The starting design is a nanobody (VHH) modelled against a largely helical face of Doc, the bacterial death on curing toxin.

Starting design: QVQLQESGGGLVQAGGSLRLSCAASGRTQFINTMGWYRQAPGKEREFVATINSDGSTDYADSVKGRFTISRDNAKNTVYLQMNSLKPEDTAVYYCAAAFRYISVSAFRNSGYVNYWGQGTQVTVSS

Target: MACEFHPAANGELFDAVTYYDSINLDLGNQFIQEVEQALDRIEQYPQAWAALSENTRRCRLQSFPYGVVYQVAAQGILIVAIMHLQRKPGYWSDRFT

Structure prediction before any mutation:
């Protein structure tokens, strides 16, 4: 089951990597690695994480205050957001329309 | 941080050929999809061609059959072979790259592009 990013989620990933790179490149690298690890686990076990709504789930990163918000569809997994955990859940709701 | 460096632009007569190169450096292990956009004077930047690491490609209709994109994964370098050039191909050509999970079909939308090169001028004279 392959992952695909919504454009806004790709932008959020880029923004977060840029932020952590500004602190130091090791943090930016660690952030990307944790996102990729989360994506790999989501591909293997798409139903393993808590639902936020019908068909929307969130896998939290281990070392960063972010979660990968995703939706499981017939053709694969849509990554809906790379969410900072202090944001209001559901802010991505317009990404389905 | 990824840097993209284009080369190979220049002036060429209509019907001629050019080969553009784009080398990616820095955090390239997270880049899968690379490609080319172009921007003619007074026009919006438009998609030209893309290739991912598995060799999957996509082309704008205006360049199909004339342009060929290829990739050297070991060097993180993509090439655009441009044949049968026309004056309407005159533009600044930008190398573009996206994170590993962005597909070739998604790359047609510039909103998926994470990194841009500085551009190289291609001028096709009659």
């Amino acid at each position: 089951m392959a992952c695909e990013f919504h454009p806004a989620a790709n932008g959020e990933l880029f923004d977060a990597v840029t932020y952590y790179d500004s602190i130091n490149l090791d943090l930016g690298n660690q952030f990307i690695q944790e996102v990729e690890q989360a994506l790999d686990r989501i591909e293997q076990y798409p139903q393993a994480w808590a639902a936020l709504s019908e068909n929307t789930r969130r896998c939290r990163l281990q070392s960063f205050p972010y979660g990968v918000v995703y939706q499981v569809a017939a053709q694969g997994i849509l990554i809906v957001a790379i969410m900072h955990l202090q944001r209001k859940p559901g802010y991505w709701s317009d990404r389905f329309t | 941080q990824v840097q993209l460096q284009e080369s190979g632009g220049g002036l060429v007569q209509a019907g001629g050929s050019l080969r553009l190169s784009c080398a990616a450096s820095g955090r390239t292990q997270f880049i899968n999809t690379m490609g080319w956009y172009r921007q003619a004077p007074g026009k919006e930047r438009e998609f030209v061609a893309t290739i991912n690491s598995d060799g999957s490609t996509d082309y704008a209709d205006s360049v199909k059959g004339r342009f060929t994109i290829s990739r050297d994964n070991a060097k993180n370098t993509v090439y655009l072979q441009m044949n049968s050039l026309k004056p309407e191909d005159t533009a600044v050509y930008y190398c573009a790259a996206a994170f590993r999970y962005i597909s070739v079909s998604a790359f047609r939308n510039s909103g998926y592009v994470n990194y841009w090169g500085q551009g190289t001028q291609v001028t096709v004279s009659s």

All structures and binding effects here come from computation; none was measured in a laboratory. Residues are numbered sequentially along each chain, not by an antibody scheme.

From the binder's CDR1, R27 reaches target D21, N29 and I32, while F30 rests on target I32 and E36. In CDR3, F99 lies against target L13 and F14, R100 pairs with target E36, and Y101 covers target F5 and L39. Further along, Y112 follows the target from F5 to N10, and N114 and Y115 meet target F14. Each mutant is made from, and compared with, the best design so far, called the template.

## Mutant 1: N114->Y

What happens when N114->Y puts an aromatic ring near the end of CDR3?

Prediction: The effect is negative. Binder N114 hydrogen-bonds to target N10 and packs against target F14. Tyrosine may be too large to fit the same way, but the mutant cannot be placed reliably, so its contacts are unknown.

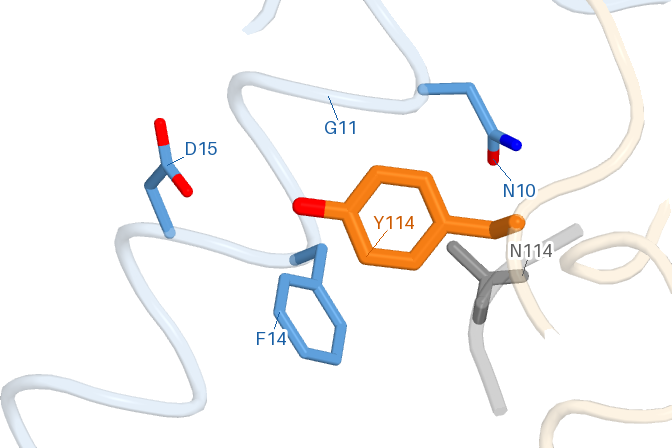
N114->Y, with the old side chain in gray, the new one in orange, and target N10, G11, F14 and D15 in blue. In every panel, a dashed line is a polar contact in that particular model; some don't hold up in repeat predictions, and the text doesn't count them.

## Mutant 2: R27->V

How does CDR1 respond to R27->V?

Prediction: The predicted effect is negative. Arginine forms a salt bridge with target D21, hydrogen-bonds to N29 and leans on I32. A short, uncharged valine cannot supply those polar bonds, a likely explanation even though the mutant's pose is uncertain.

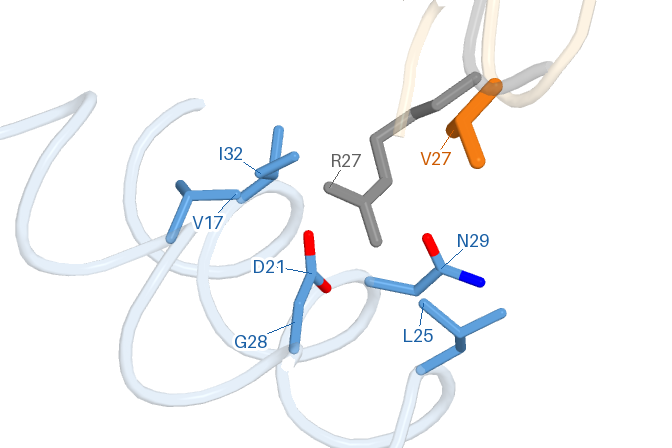
R27->V, laid onto the template's pose, near target D21, N29 and I32.

## Mutant 3: S105->A

Does removing a CDR3 hydroxyl with S105->A matter?

Prediction: The effect is neutral, and serine stays. It has no lasting contact with the target, so there may be little to lose. How the mutant sits is unresolved.

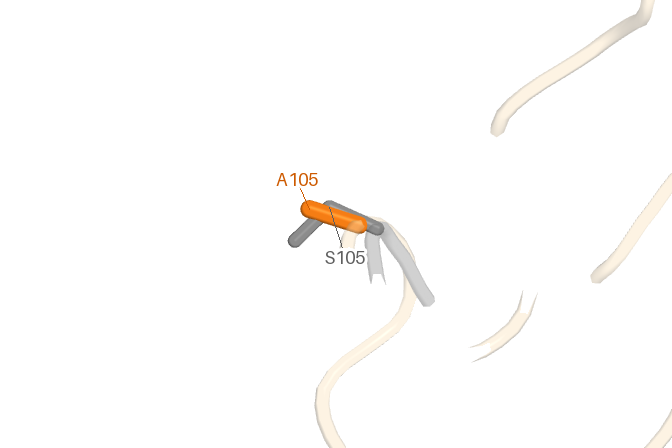
S105->A, with no target residue close enough to draw.

## Mutant 4: N114->L

What does N114->L, a nonpolar replacement of similar size, do?

Prediction: It has a negative effect. Leucine could in principle lie against target F14, but its side chain cannot hydrogen-bond to target N10 as asparagine does. Without a dependable pose, that reason remains an inference.

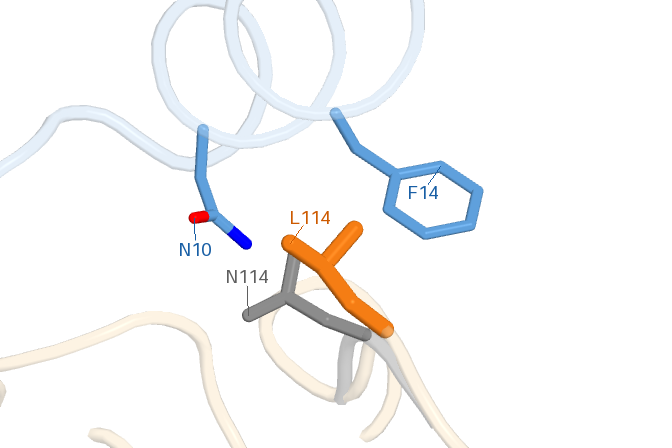
N114->L, superimposed on the template's pose, beside target N10 and F14.

## Mutant 5: N109->R

What follows from adding a charge to CDR3 with N109->R?

Prediction: Essentially nothing changes, and the template stands. Asparagine only grazes target P7, and arginine finds no steady partner, which suggests a position on the fringe of the interface.

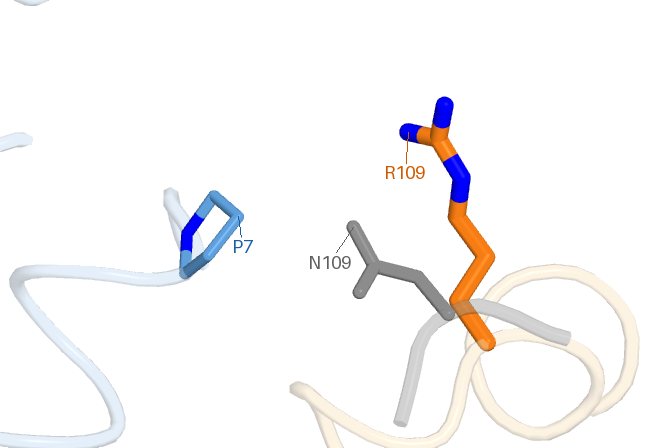
N109->R next to target P7.

## Mutant 6: G111->E

How does the design fare when G111->E gives CDR3 an acidic side chain?

Prediction: The effect is positive, and this mutant becomes the template. Glycine and glutamate both merely brush target P7 and N10, so the contacts do not explain the gain. Replacing a flexible glycine might steady the loop.

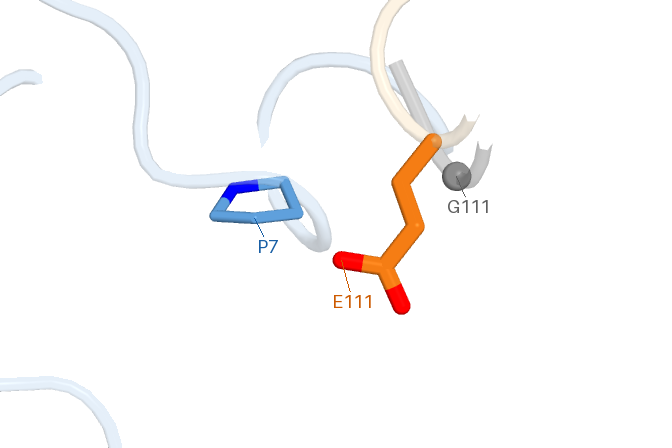
G111->E next to target P7.

## Mutant 7: Y112->N

What if Y112->N exchanges a CDR3 ring for a small amide?

Prediction: The effect is neutral, and tyrosine is retained. It hydrogen-bonds to the backbone of target F5 and lies along F5, H6, P7 and N10. Asparagine still rests on P7, and its backbone hydrogen-bonds to N10. That smaller footprint appears sufficient in this template.

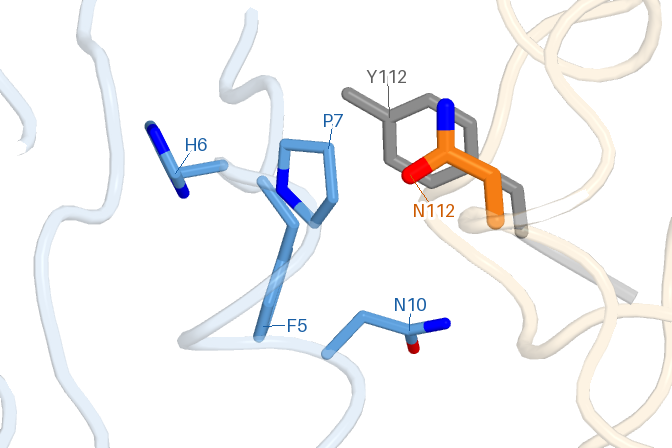
Y112->N with target F5, H6, P7 and N10.

## Mutant 8: N114->I

How does the beta-branched side chain of N114->I compare with asparagine?

Prediction: The predicted effect is negative, and N114 stays. No trustworthy pose emerges to replace its contacts with target N10 and F14. Since tyrosine, leucine and isoleucine all fall short, the site seems to prefer a compact polar residue.

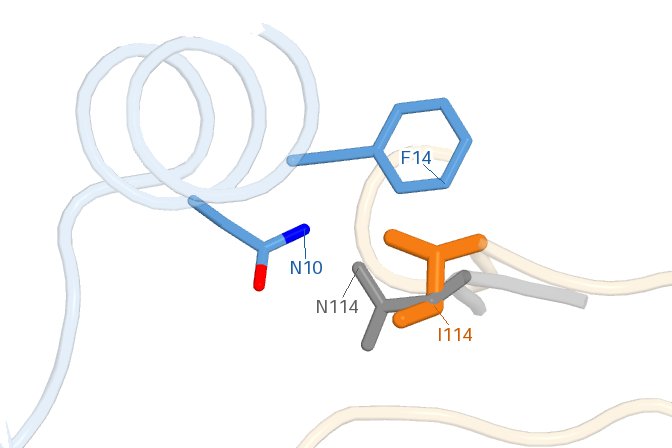
N114->I beside target N10 and F14.

## Mutant 9: Y101->R

What does Y101->R do by turning an aromatic CDR3 residue into a basic one?

Prediction: Its effect is positive, and it joins G111->E in the template. Tyrosine packs against target F5, E36 and L39. Arginine keeps the F5 and L39 contacts and adds salt bridges to E36, D40 and E43, which line one side of a target helix. Matching this acidic strip plausibly outweighs the losses elsewhere: binder R100 stops packing against target E36, and binder N114 loses its hydrogen bond to target N10.

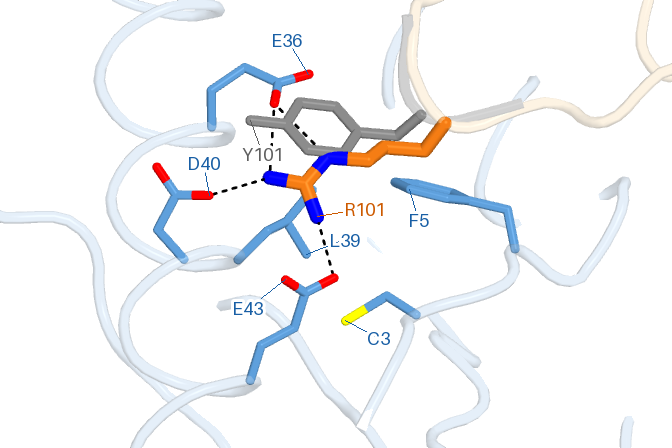
Y101->R among target F5, E36, L39, D40 and E43.

## Mutant 10: F30->S

What happens when F30->S makes a bulky CDR1 residue small and polar?

Prediction: The effect is positive, so the mutation is carried forward. Phenylalanine covers target I32, Q33 and E36, whereas serine only skims I32. The hydrogen bond from binder N114 to target N10 also returns. Removing the ring may let the binder settle better around E36, now a partner of binder R101.

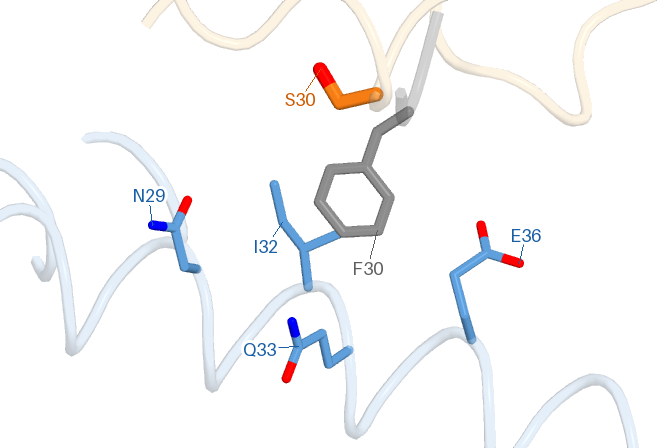
F30->S with target N29, I32, Q33 and E36.

## Mutant 11: F99->L

How does F99->L, one hydrophobic residue for another in CDR3, turn out?

Prediction: The effect is strongly negative. Leucine keeps phenylalanine's contacts with target L13 and F14 and adds V17 and I32, but the interface rearranges. Binder Q29 gains a hydrogen bond to target N29, and binder R100 moves against target F5 and L13. Meanwhile binder R101 loses target F5, L39 and the E36 salt bridge. Disturbing R101 probably costs more than the new contacts return.

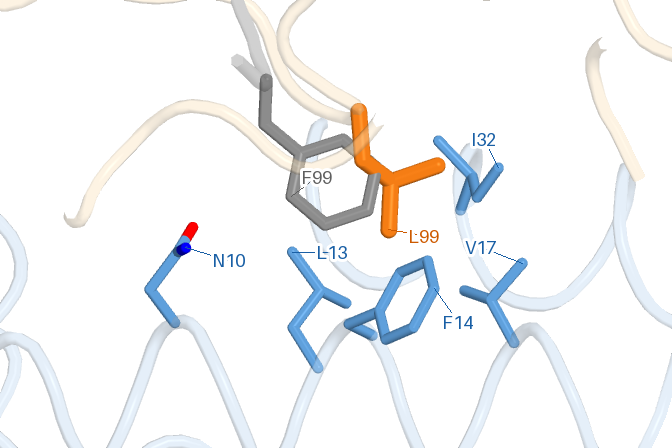
F99->L among target L13, F14, V17 and I32.

## Mutant 12: V104->I

Does the extra carbon of V104->I make a difference in CDR3?

Prediction: The effect is neutral, and valine remains. Neither side chain engages the target consistently, so the added bulk presumably has nothing to press against.

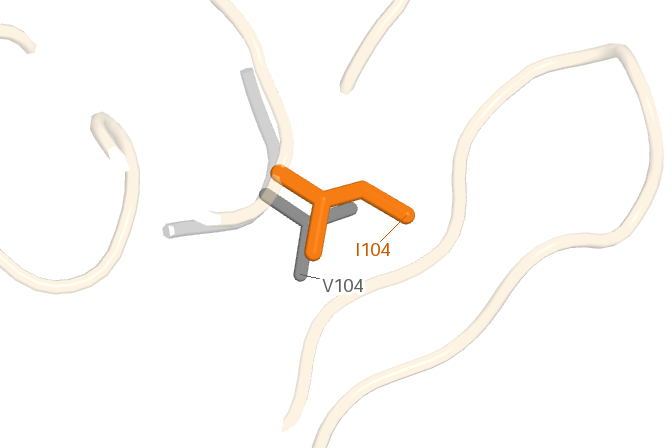
V104->I, with no target residue near enough to show.

## Mutant 13: Q29->S

What comes of shortening a polar CDR1 side chain with Q29->S?

Prediction: There is no appreciable effect, and the template is unchanged. Binder Q29 makes only glancing contact with target N29, and serine holds no contact at all. So faint an interaction apparently contributes little.

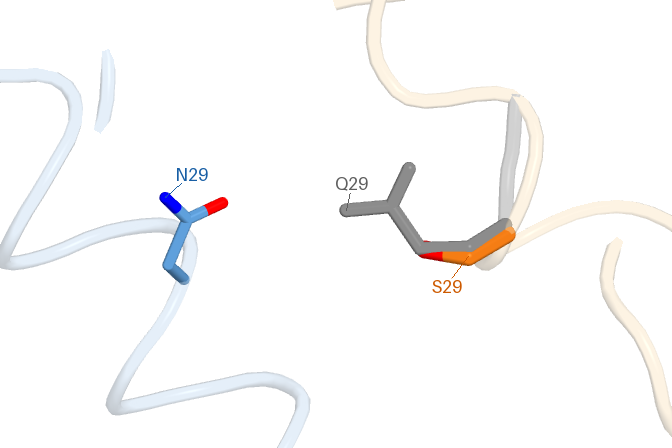
Binder Q29->S near target N29.

## Mutant 14: F99->Y

What does a single added hydroxyl do in F99->Y?

Prediction: It has a large negative effect. Phenylalanine sits on target L13 and F14. Tyrosine keeps L13 but leaves F14, lying instead against target F5 and E36 and hydrogen-bonding to E36. Together with the leucine result, this suggests that the site needs both the shape of a ring and a nonpolar tip.

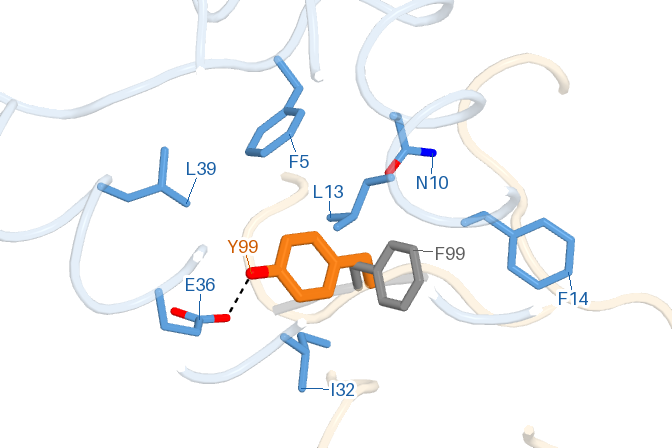
F99->Y among target F5, L13, F14 and E36.

## Mutant 15: Y112->A

How does the current template take Y112->A, which leaves only a methyl group?

Prediction: The predicted effect is strongly negative. Tyrosine's packing along target F5, H6, P7 and N10 disappears, as do its hydrogen bonds with F5 and N10. Alanine scarcely reaches P7 and N10.

New contacts elsewhere do not compensate: binder F99 meets target V17, binder A106 meets target P7, and the backbones of binder R101 and target F5 hydrogen-bond. Asparagine may have been tolerated because it preserved the P7 packing and the N10 bond, although that mutant had a different template.

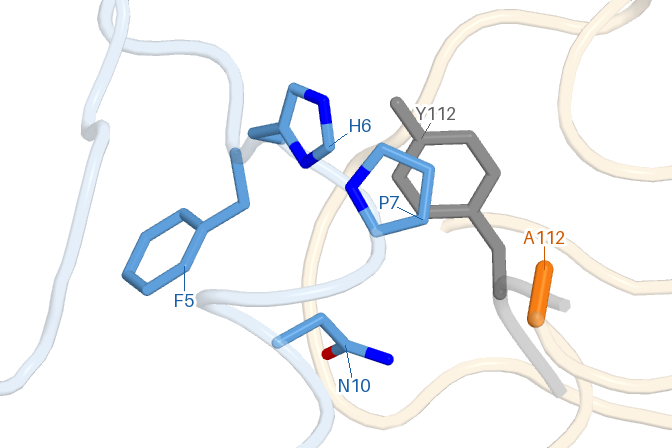
Y112->A with target F5, H6, P7 and N10.

## Mutant 16: Y115->L

What if Y115->L makes the last CDR3 residue aliphatic?

Prediction: A large negative effect follows. Tyrosine rests against target F14, and a branched leucine may be a poor substitute for that contact between rings. The mutant's placement is too uncertain to confirm this.

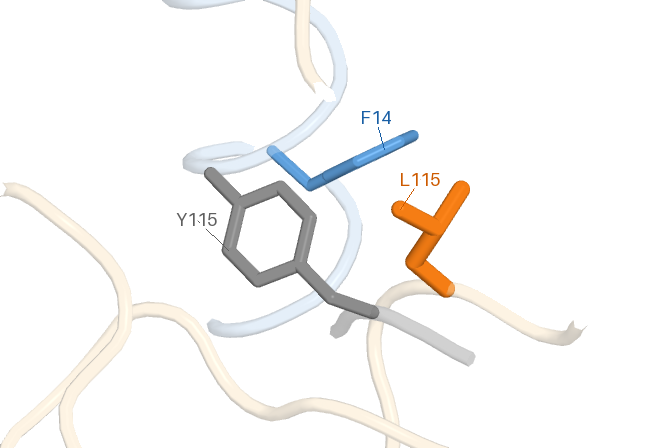
Y115->L beside target F14.

## Mutant 17: Y115->F

What if Y115->F removes only the hydroxyl?

Prediction: The effect is neutral, and the template keeps tyrosine. Phenylalanine packs against target F14 as well. Set beside the leucine mutant, this implies that the ring matters and the hydroxyl is dispensable.

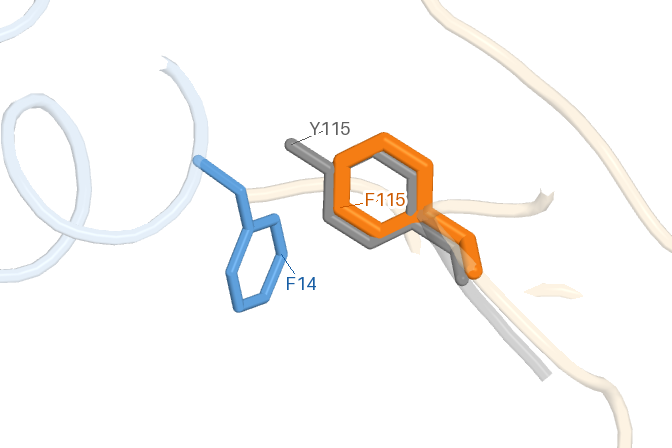
Y115->F beside target F14.

## Mutant 18: R101->F

How does R101->F, which replaces a charge with a nonpolar ring, compare with the template?

Prediction: The effect is strongly negative, so arginine stays. Phenylalanine contacts target F5, L13, V35, E36 and L39, but gives up the salt bridges to E36, D40 and E43. Arginine outperforms both aromatic residues seen here, which points to charge pairing as its advantage.

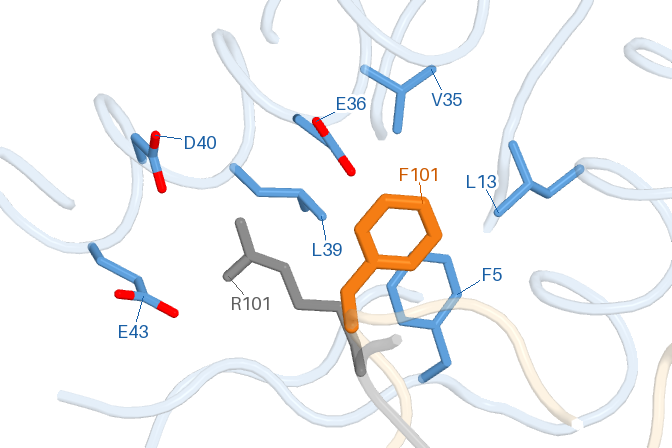
R101->F among target F5, L13, V35, E36, L39, D40 and E43.

## The resulting design

The best design overall is mutant 10, which carries G111->E, Y101->R and F30->S. Their combined predicted effect relative to the start is strongly positive, and the interface is modelled with moderate confidence.

Final design: QVQLQESGGGLVQAGGSLRLSCAASGRTQSINTMGWYRQAPGKEREFVATINSDGSTDYADSVKGRFTISRDNAKNTVYLQMNSLKPEDTAVYYCAAAFRRISVSAFRNSEYVNYWGQGTQVTVSS

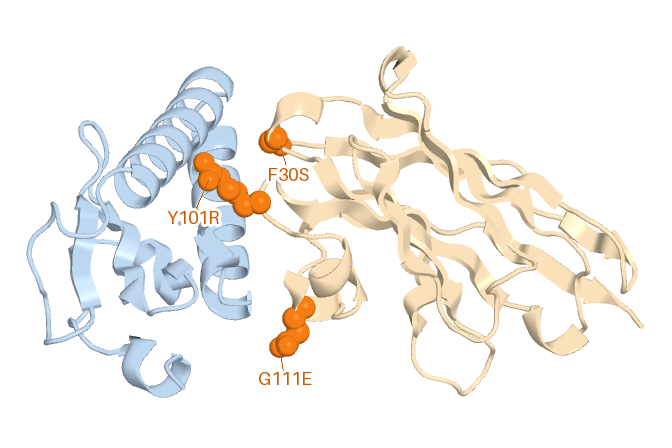
The whole final complex, with the target in pale blue, the binder in pale orange and the side chains from F30->S, Y101->R and G111->E as orange spheres.

## What this target wants

The predictions favor arginine at binder position 101, where it can lie on target F5 and L39 while pairing with E36, D40 and E43. Around target F14, they favor phenylalanine at 99, an aromatic ring at 115, and asparagine at 114, which also bonds to target N10. Binder R27 suits target D21 and N29, and binder Y112 holds the stretch from target F5 to N10, though asparagine served there in an earlier template.

At the edges, serine is preferred to phenylalanine at binder position 30, and glutamate to glycine at 111, which rests on target P7 in the final model. The mutations tried at binder positions 29, 104, 105 and 109 make little difference.

The predictions argue against removing the charge at binder position 27 or 101, placing bulky or nonpolar residues at 114, cutting 112 down to alanine, or losing the ring at 115. At 99, even leucine and tyrosine are disfavored, although each touches more of the target than phenylalanine does.